Side-chain swaps in a nanobody against a Secretin/TonB short N-terminal domain

The target is the Secretin/TonB short N-terminal domain-containing protein from a Deltaproteobacteria bacterium.

Target sequence: MLPLALLTTFLAAPPSKTVSLELVDAPITHALTLIAEVGDLQLVMGDDVKGTVTVSLVDVAWEDAFNAVLLTHGLVAVPVGELTVVKPAS

Starting nanobody, numbered sequentially along the chain: QVQLQESGGGLVQAGDSLRLSCAASGRTDSINFMGWFRQAPGKEREFVAASGRFSIYADSVKGRFTISRNNAKNTVYLQMNSLKPEDTAVYYCVALTSELNPSRKGYISPMYWGQGTQVTVSS

Backbone model:
């Protein structure tokens, strides 16, 4: 029987990569693309993803940054195969 | 997966304050952000504020509204001060969850919505 400590080590997730960004009135597609590169996502966005974002982030987990931009613009991310498709909610 | 229940809406006068609450239940351990959208009659829904590891505010409410969160209760609060007739809307609680595909190539960020609570600010 393997020791419990060894099984716990195999289940540990790696730490999230961080992102630092300073953007002023930048297109949200630009912001999402920069953050997605840190998260190693293959990103696809339609023409209906519009707007601008102003952010000042220092050493933020890339998931938090990505989700903040999605949320503030009423967007969701859905998987299509290995792609991450960003589209408006509803 | 996640259920949201708003409370605290009502009818107030311009210049008054209100505090909205939203409690999350269900699979709350994956909630990344909780916050609020609003929809005025004849207008599209717009973002108001959200709380996660940091807080975000729409420009139209910055300095007047304050968002706070009790993680132990999975509850978010919106303190609305100096209310204006323009703040009249149905306020919806939202929760954004974050789930990574094991391959890290597919990303899922479902958004869950409450039923809404009416805020009416009369002049």
């Amino acid at each position: 029987m393997l020791p419990l400590a060894l099984l716990t080590t195999f289940l540990a997730a790696p730490p999230s990569k961080t992102v630092s960004l300073e953007l002023v009135d930048a297109p949200i597609t630009h912001a999402l693309t920069l953050i997605a590169e840190v998260g190693d996502l293959q990103l696809v966005m339609g023409d209906d993803v519009k707007g601008t974002v102003t952010v000042s982030l220092v050493d933020v987990a890339w998931e938090d940054a990505f989700n903040a931009v999605l949320l503030t613009h009423g967007l969701v991310a859905v998987p299509v195969g290995e792609l991450t498709v960003v589209k408006p909610a509803s | 997966q996640v259920q949201l229940q708003e409370s605290g809406g009502g009818l107030v006068q311009a210049g008054d304050s209100l505090r909205l609450s939203c409690a999350a239940s269900g699979r709350t351990d994956s909630i990344n952000f909780m916050g609020w959208f609003r929809q005025a009659p004849g207008k599209e829904r717009e973002f108001v504020a959200a709380s996660g590891r940091f807080s975000i505010y729409a420009d139209s409410v910055k300095g007047r509204f304050t968002i706070s969160r009790n993680n132990a209760k999975n509850t978010v609060y919106l303190q609305m001060n100096s209310l204006k007739p323009e703040d009249t809307a149905v306020y919806y609680c939202v929760a954004l969850t974050s789930e990574l595909n094991p391959s890290r190539k597919g990303y899922i960020s479902p958004m869950y919505w409450g039923q809404g609570t009416q805020v009416t600010v009369s002049s």

Every structure and binding outcome here is a computed prediction, with no measurement behind it.

Design 1 makes the swap p.Ser109Arg in the binder's CDR3. According to the prediction, it binds far worse than its parent, the starting nanobody. Ser109 pairs backbone to backbone with Ala77 on a target strand and makes a further hydrogen bond to that backbone. The variant has no reliable pose, but arginine may be too bulky where the main chains run so close.

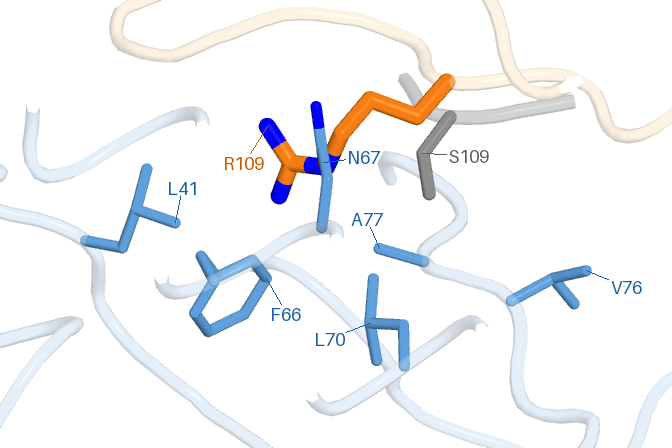
The p.Ser109Arg swap, old side chain gray and new orange, with target residues including Leu70, Val76 and Ala77 in blue. These views use one predicted model apiece and draw its polar contacts as dashes; some don't hold up in repeat predictions, and the text doesn't count them.

Design 2 carries p.Ile56Phe in CDR2. Predicted affinity falls relative to the parent. Ile56 rests against Ala68 and Thr72 on a target helix. Phenylalanine is also hydrophobic, so its larger, flatter shape may be the problem, though the modelled complex is too uncertain to confirm it.

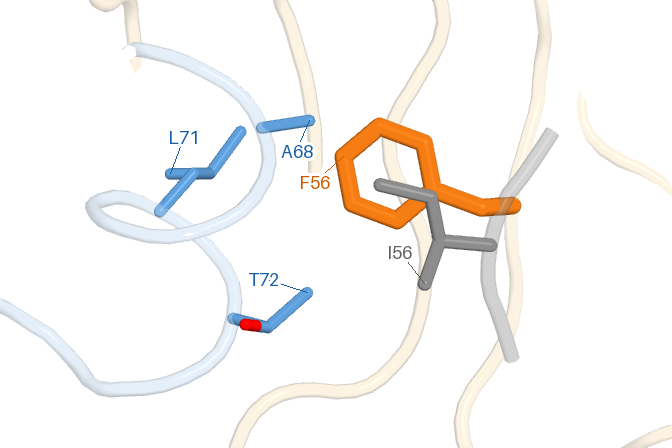
The p.Ile56Phe swap beside target Ala68, Leu71 and Thr72.

Design 3 combines p.Phe54Asp, p.Leu96Tyr and p.Lys105Asn. The set is predicted to be very detrimental to binding. In the parent, Phe54 covers target Val60 and Ala68, Leu96 meets target Asn67 and Leu71, and Lys105 lies against target Glu82. Placing a charged aspartate on a nonpolar patch is a plausible cost, but no dependable structure emerges and no swap can be singled out.

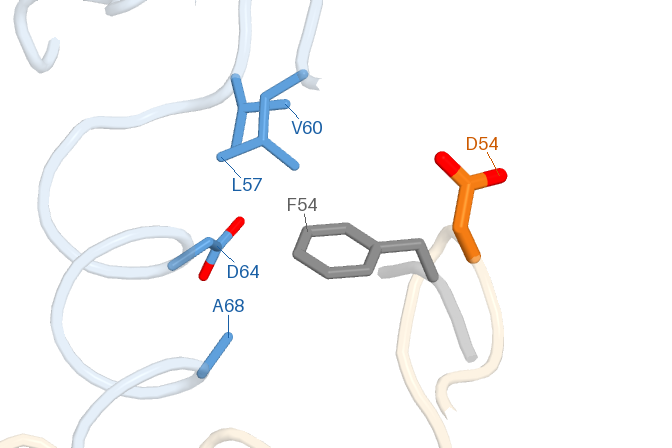
The p.Phe54Asp swap overlaid on the parent's pose, with target Leu57, Val60, Asp64 and Ala68.

Design 4 brings p.Phe33Gln, p.Arg53Trp, p.Phe54Tyr and p.Leu96Ser. It is likely to bind far less avidly than the parent. Binder Phe33, in CDR1, spans the target helix at Asp64, Asn67, Ala68 and Leu71, while binder Arg53 forms a salt bridge with that Asp64. The variant cannot be placed with confidence. Losing the charge and making positions 33, 54 and 96 more polar could each weaken the hold on the helix.

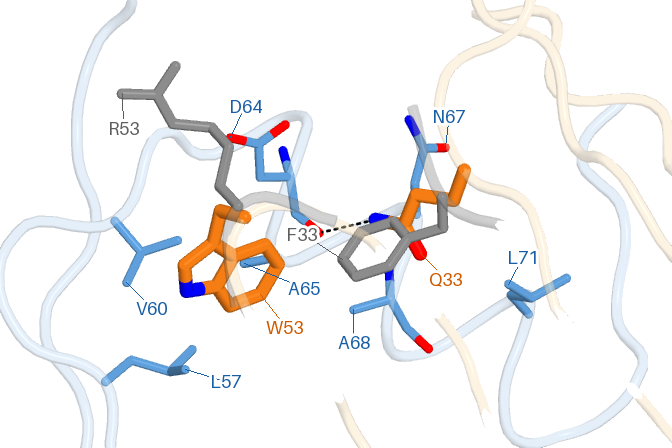
The p.Phe33Gln and p.Arg53Trp swaps near target Asp64, Asn67, Ala68 and Leu71.

Design 5 has p.Asn32Tyr, p.Phe33Tyr, p.Ala50Val and p.Lys105Trp. Relative to the parent, these are likely to harm binding severely. Binder Asn32 hydrogen-bonds to target Asp64 and Asn67, and binder Phe33 and Ala50 both touch target Leu71. Every swap adds bulk, so crowding is a reasonable guess, although the new contacts are unresolved.

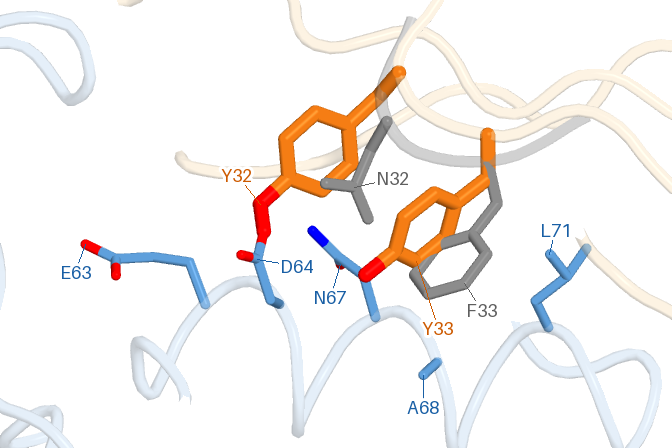
The p.Phe33Tyr and p.Asn32Tyr swaps with target Asp64, Asn67 and Leu71.

Design 6 introduces p.Ala50Asp, p.Arg53Tyr and p.Gly106Leu. In summary, the prediction is a large setback. The swaps put a carboxylate where the binder meets target Leu71, remove the salt bridge to target Asp64, and enlarge a glycine that only grazes target Pro79 and Thr84. A charge beside leucine seems unfavorable, but there is no trustworthy pose to check.

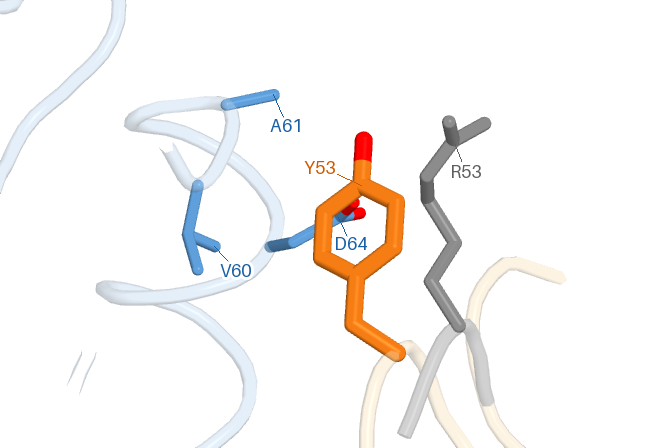
The p.Arg53Tyr swap overlaid on the parent's pose, near target Val60, Ala61 and Asp64.

Design 7 makes the single swap p.Ser109Ala. According to the prediction, it binds far better than the parent. Alanine keeps the backbone pairing with target Ala77 and trades serine's additional hydrogen bond for packing against that residue. Nearby, binder Met111 gains contact with target Gly74. Taken with the arginine result, this suggests a tight site suited to a small, nonpolar side chain. This design becomes the parent.

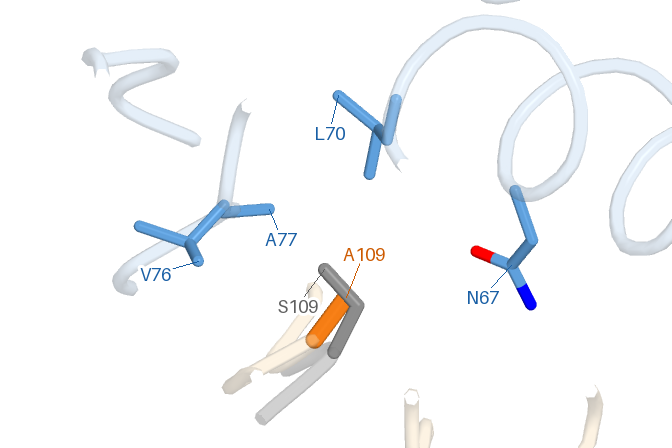
The p.Ser109Ala swap with target Asn67, Leu70, Val76 and Ala77.

Design 8 adds p.Leu96Val, p.Lys105Tyr, p.Tyr107Ile and p.Met111Leu, all in CDR3. Computed affinity falls steeply. The parent's Tyr107 sits among target Leu41, Trp62, Phe66 and Thr84 and hydrogen-bonds to target Asn67. A shorter, beta-branched isoleucine may fill that hollow poorly. The swaps at 96 and 111 could also disturb packing on target Asn67 and Leu71, and without a settled pose the cause stays open.

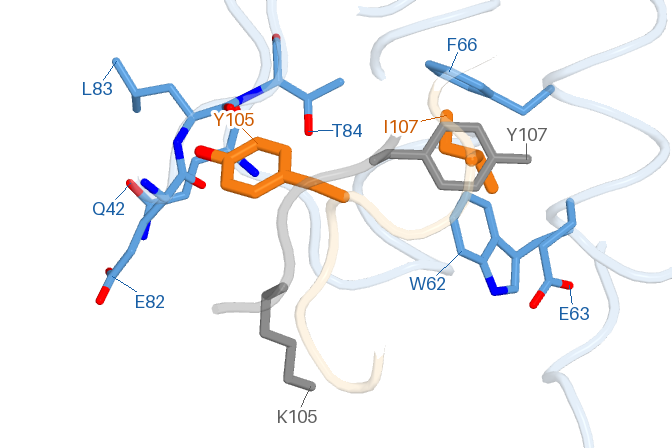
The p.Tyr107Ile and p.Lys105Tyr swaps overlaid on the parent's pose, with target Trp62, Phe66, Glu82 and Thr84.

Design 9 combines p.Leu96Arg, p.Ser98Arg and p.Ile108Leu. Applied to this binder, they are predicted to be strongly detrimental. Binder Leu96 and Ser98 converge on target Asn67, through packing and a hydrogen bond respectively, and binder Ile108 leans on target Pro79. Two long cations may be hard to fit so close together, though the model gives no reliable arrangement for them.

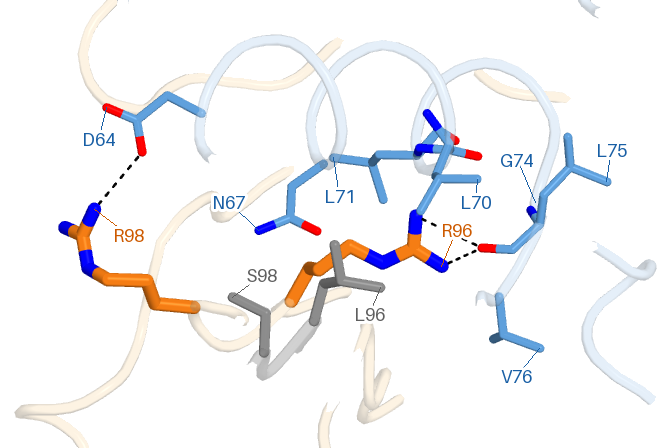
The p.Leu96Arg and p.Ser98Arg swaps near target Asp64, Asn67, Leu70 and Leu71.

Design 10 carries p.Arg53Ile, p.Phe54Leu, p.Ser98Thr and p.Pro110Gly. It is expected to bind much less avidly than the parent. It gives up the salt bridge to target Asp64 and the ring that covers target Val60, Asp64 and Ala68. Threonine adds a methyl near target Asn67, and glycine may loosen CDR3. Any of these could matter, as the variant's placement is uncertain.

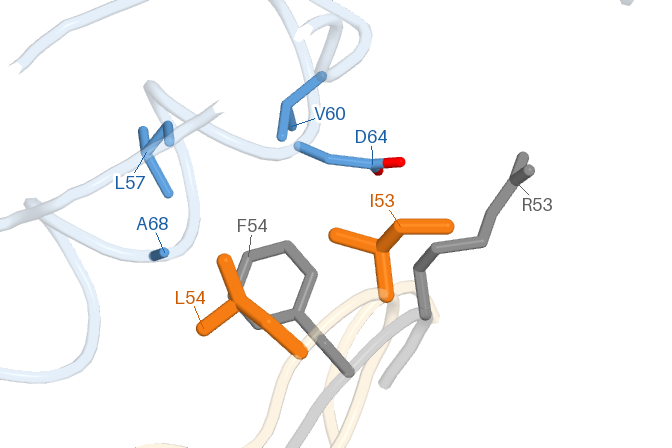
The p.Phe54Leu and p.Arg53Ile swaps with target Leu57, Val60, Asp64 and Ala68.

Design 11 has p.Ile56Tyr, p.Lys105Glu and p.Ile108Phe. Relative to the parent, the set is likely very damaging to binding. Rings replace the isoleucines that lie on target Ala68 and Thr72 and on target Pro79, and a lysine with little target contact reverses charge. No convincing pose results. Poor tolerance of a ring at 56 would agree with design 2, but the other swaps may contribute.

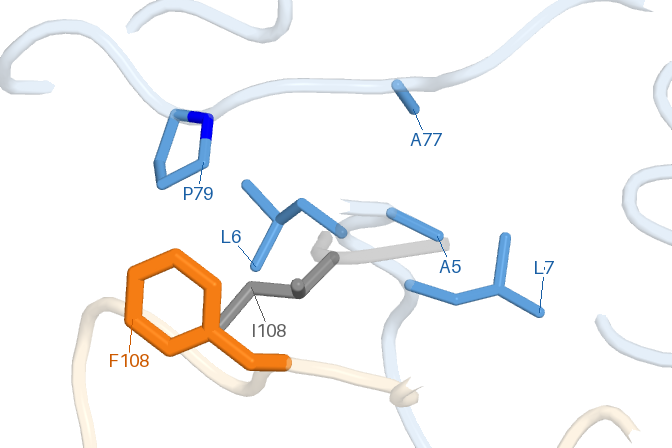
The p.Ile108Phe swap with target Leu6, Leu7, Ala77 and Pro79.

Design 12 brings p.Arg53Ser, p.Leu100Tyr and p.Met111Ile. The computed verdict is an improvement. Binder Ser53 holds target Asp64 by a hydrogen bond in place of the salt bridge. Binder Tyr100 only brushes target Gly39 and Trp62, whereas leucine packed against the tryptophan. Binder Ile111 keeps target Leu71 and Gly74 and also reaches target Val76.

Elsewhere, binder Phe54 gains target Leu57, and target Leu71 exchanges binder Phe47 and Ala50 for Val94. Broader nonpolar contact may explain the gain, but no swap is isolated. All three carry forward into the new parent.

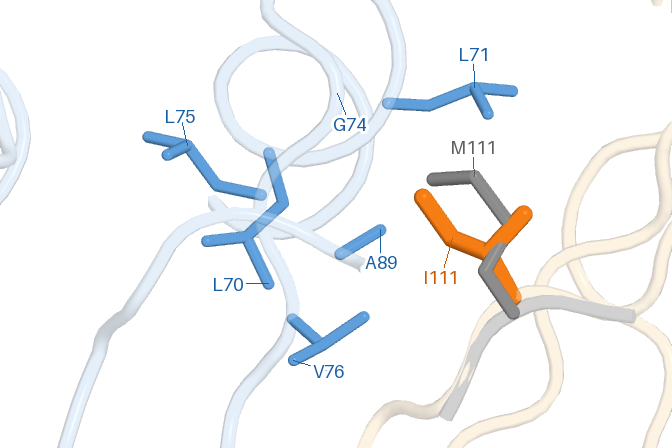
The p.Met111Ile swap among target Leu71, Gly74 and Val76.

Design 13 alters CDR3 with p.Gly106Ile, p.Tyr107Phe, p.Ile108Val and p.Pro110Leu. According to the prediction, it binds better than the parent. Binder Ile106 packs against target Pro79, which glycine hardly reached, and binder Val108 keeps its position's contact with that proline. Binder Phe107 loses the hydrogen bonds to target Asn67 and Thr84, stays among target Leu41, Trp62 and Phe66, and adds target Glu63 and Ala77. Binder Leu110 remains peripheral.

Added hydrophobic packing may outweigh the lost bonds, with the credit belonging to the set. This becomes the parent. In its model, binder Tyr100 sits closer to the target, and binder Lys105 forms a salt bridge with target Asp40.

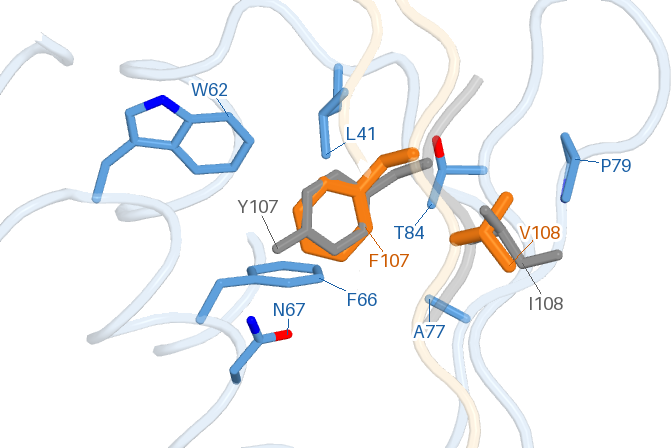
The p.Tyr107Phe and p.Ile108Val swaps with target Leu41, Trp62, Phe66 and Pro79.

Design 14 combines p.Ser53Arg, p.Lys105Arg and p.Phe107Leu. Predicted affinity stays about level. Binder Arg53 restores the salt bridge to target Asp64, and binder Arg105 preserves the one to target Asp40. Binder Leu107 retains target Leu41, Trp62 and Phe66, loses Glu63 and Ala77, and gains a backbone hydrogen bond to Thr84. Binder Ile106 shifts from target Pro79 to Glu82. A ring at 107 therefore seems dispensable here, although gains and losses may cancel. The parent is kept.

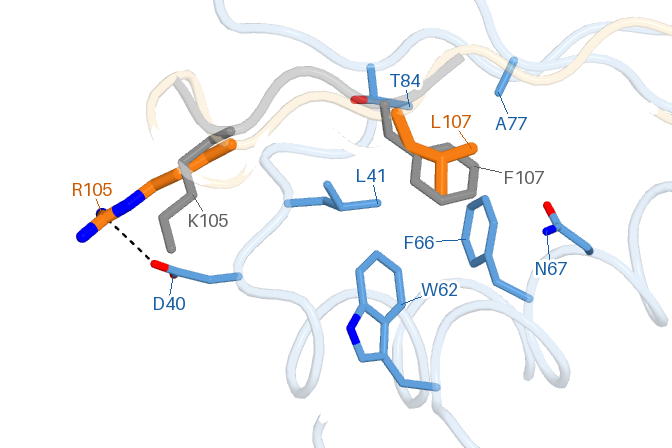
The p.Phe107Leu and p.Lys105Arg swaps with target Asp40, Leu41, Trp62 and Phe66.

Design 15 makes p.Phe107Tyr, p.Leu110Pro and p.Ile111Met, each a return to the starting residue. Together they are predicted to be detrimental to binding. Binder Tyr107 regains its hydrogen bond to target Asn67 but loses target Ala77, and binder Met111 trades target Val76 for Ala89. Position 110 stays marginal. Binder Leu96 gains target Leu70, while binder Phe54 loses target Asp64. Packing on the target strand may be worth more than the recovered bond. The parent is unchanged.

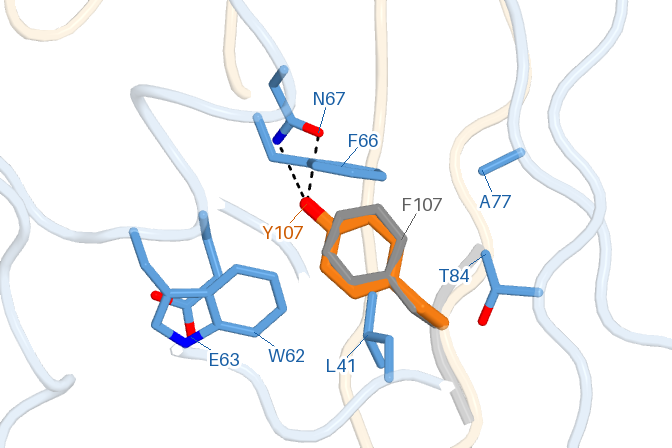
The p.Phe107Tyr swap among target Trp62, Phe66, Asn67 and Ala77.

Design 16 carries p.Asn32Ala, p.Tyr100Phe and p.Val108Glu. It is likely to bind about as well as the parent. Binder Ala32 gives up the hydrogen bonds to target Asp64 and Asn67. Binder Phe100 loses a bond to the backbone of target Gly39 but keeps its ring on target Leu41, Trp62 and Glu63. Binder Glu108 still lies against target Pro79, presumably through its methylenes, and binder Phe107 gains target Thr84. These hydrogen bonds appear to add little overall, and the swaps are not retained.

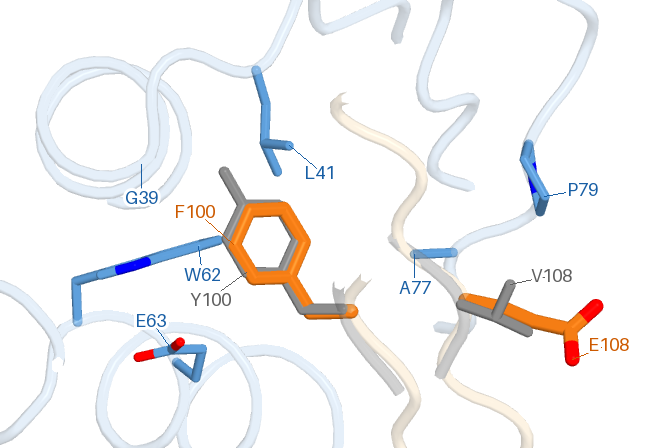
The p.Tyr100Phe and p.Val108Glu swaps with target Gly39, Leu41, Trp62 and Pro79.

The best overall is design 13, predicted to bind far better than the start and with a confidently modelled interface. It carries p.Arg53Ser, p.Leu100Tyr, p.Gly106Ile, p.Tyr107Phe, p.Ile108Val, p.Ser109Ala, p.Pro110Leu and p.Met111Ile.

Final sequence: QVQLQESGGGLVQAGDSLRLSCAASGRTDSINFMGWFRQAPGKEREFVAASGSFSIYADSVKGRFTISRNNAKNTVYLQMNSLKPEDTAVYYCVALTSEYNPSRKIFVALIYWGQGTQVTVSS

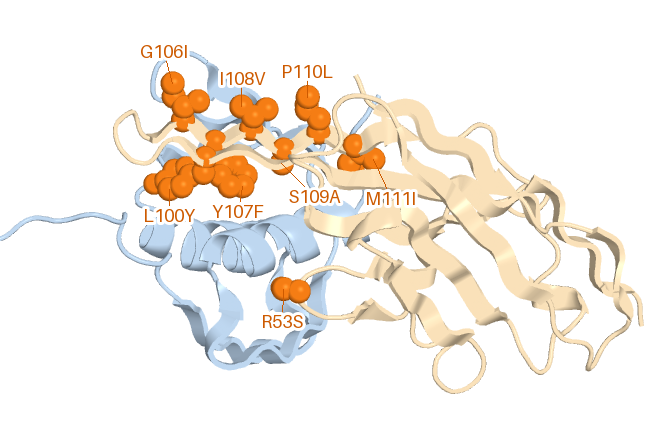
The whole final complex, target pale blue and binder pale orange, with side chains that differ from the start as orange spheres.

The predictions favor a binder whose CDR3 fits closely along the target strand from Val76 to Pro79. The clearest preference is alanine at binder position 109, backbone-paired with target Ala77. Evidence from combined swaps supports isoleucine at 111 against target Leu71 and Val76, and aliphatic contact from 106 and 108 on target Pro79. The target's Leu41, Trp62 and Phe66 patch suits phenylalanine or leucine at 107, with an aromatic residue at 100 alongside.

On the target helix, the favored designs keep binder Phe33, Phe54, Ile56 and Leu96 for packing, and a small Ser98 bonded to target Asn67. Other polar contacts look more flexible: serine or arginine at 53 for target Asp64, lysine or arginine at 105 for target Asp40, and even alanine at 32.

The predictions disfavor arginine at 109 and phenylalanine at 56, each tested alone. Less certainly, since these come only in groups, they argue against charges at 50, 54, 96 and 98, and against making the binder's hydrophobic face on the helix bulkier or more polar.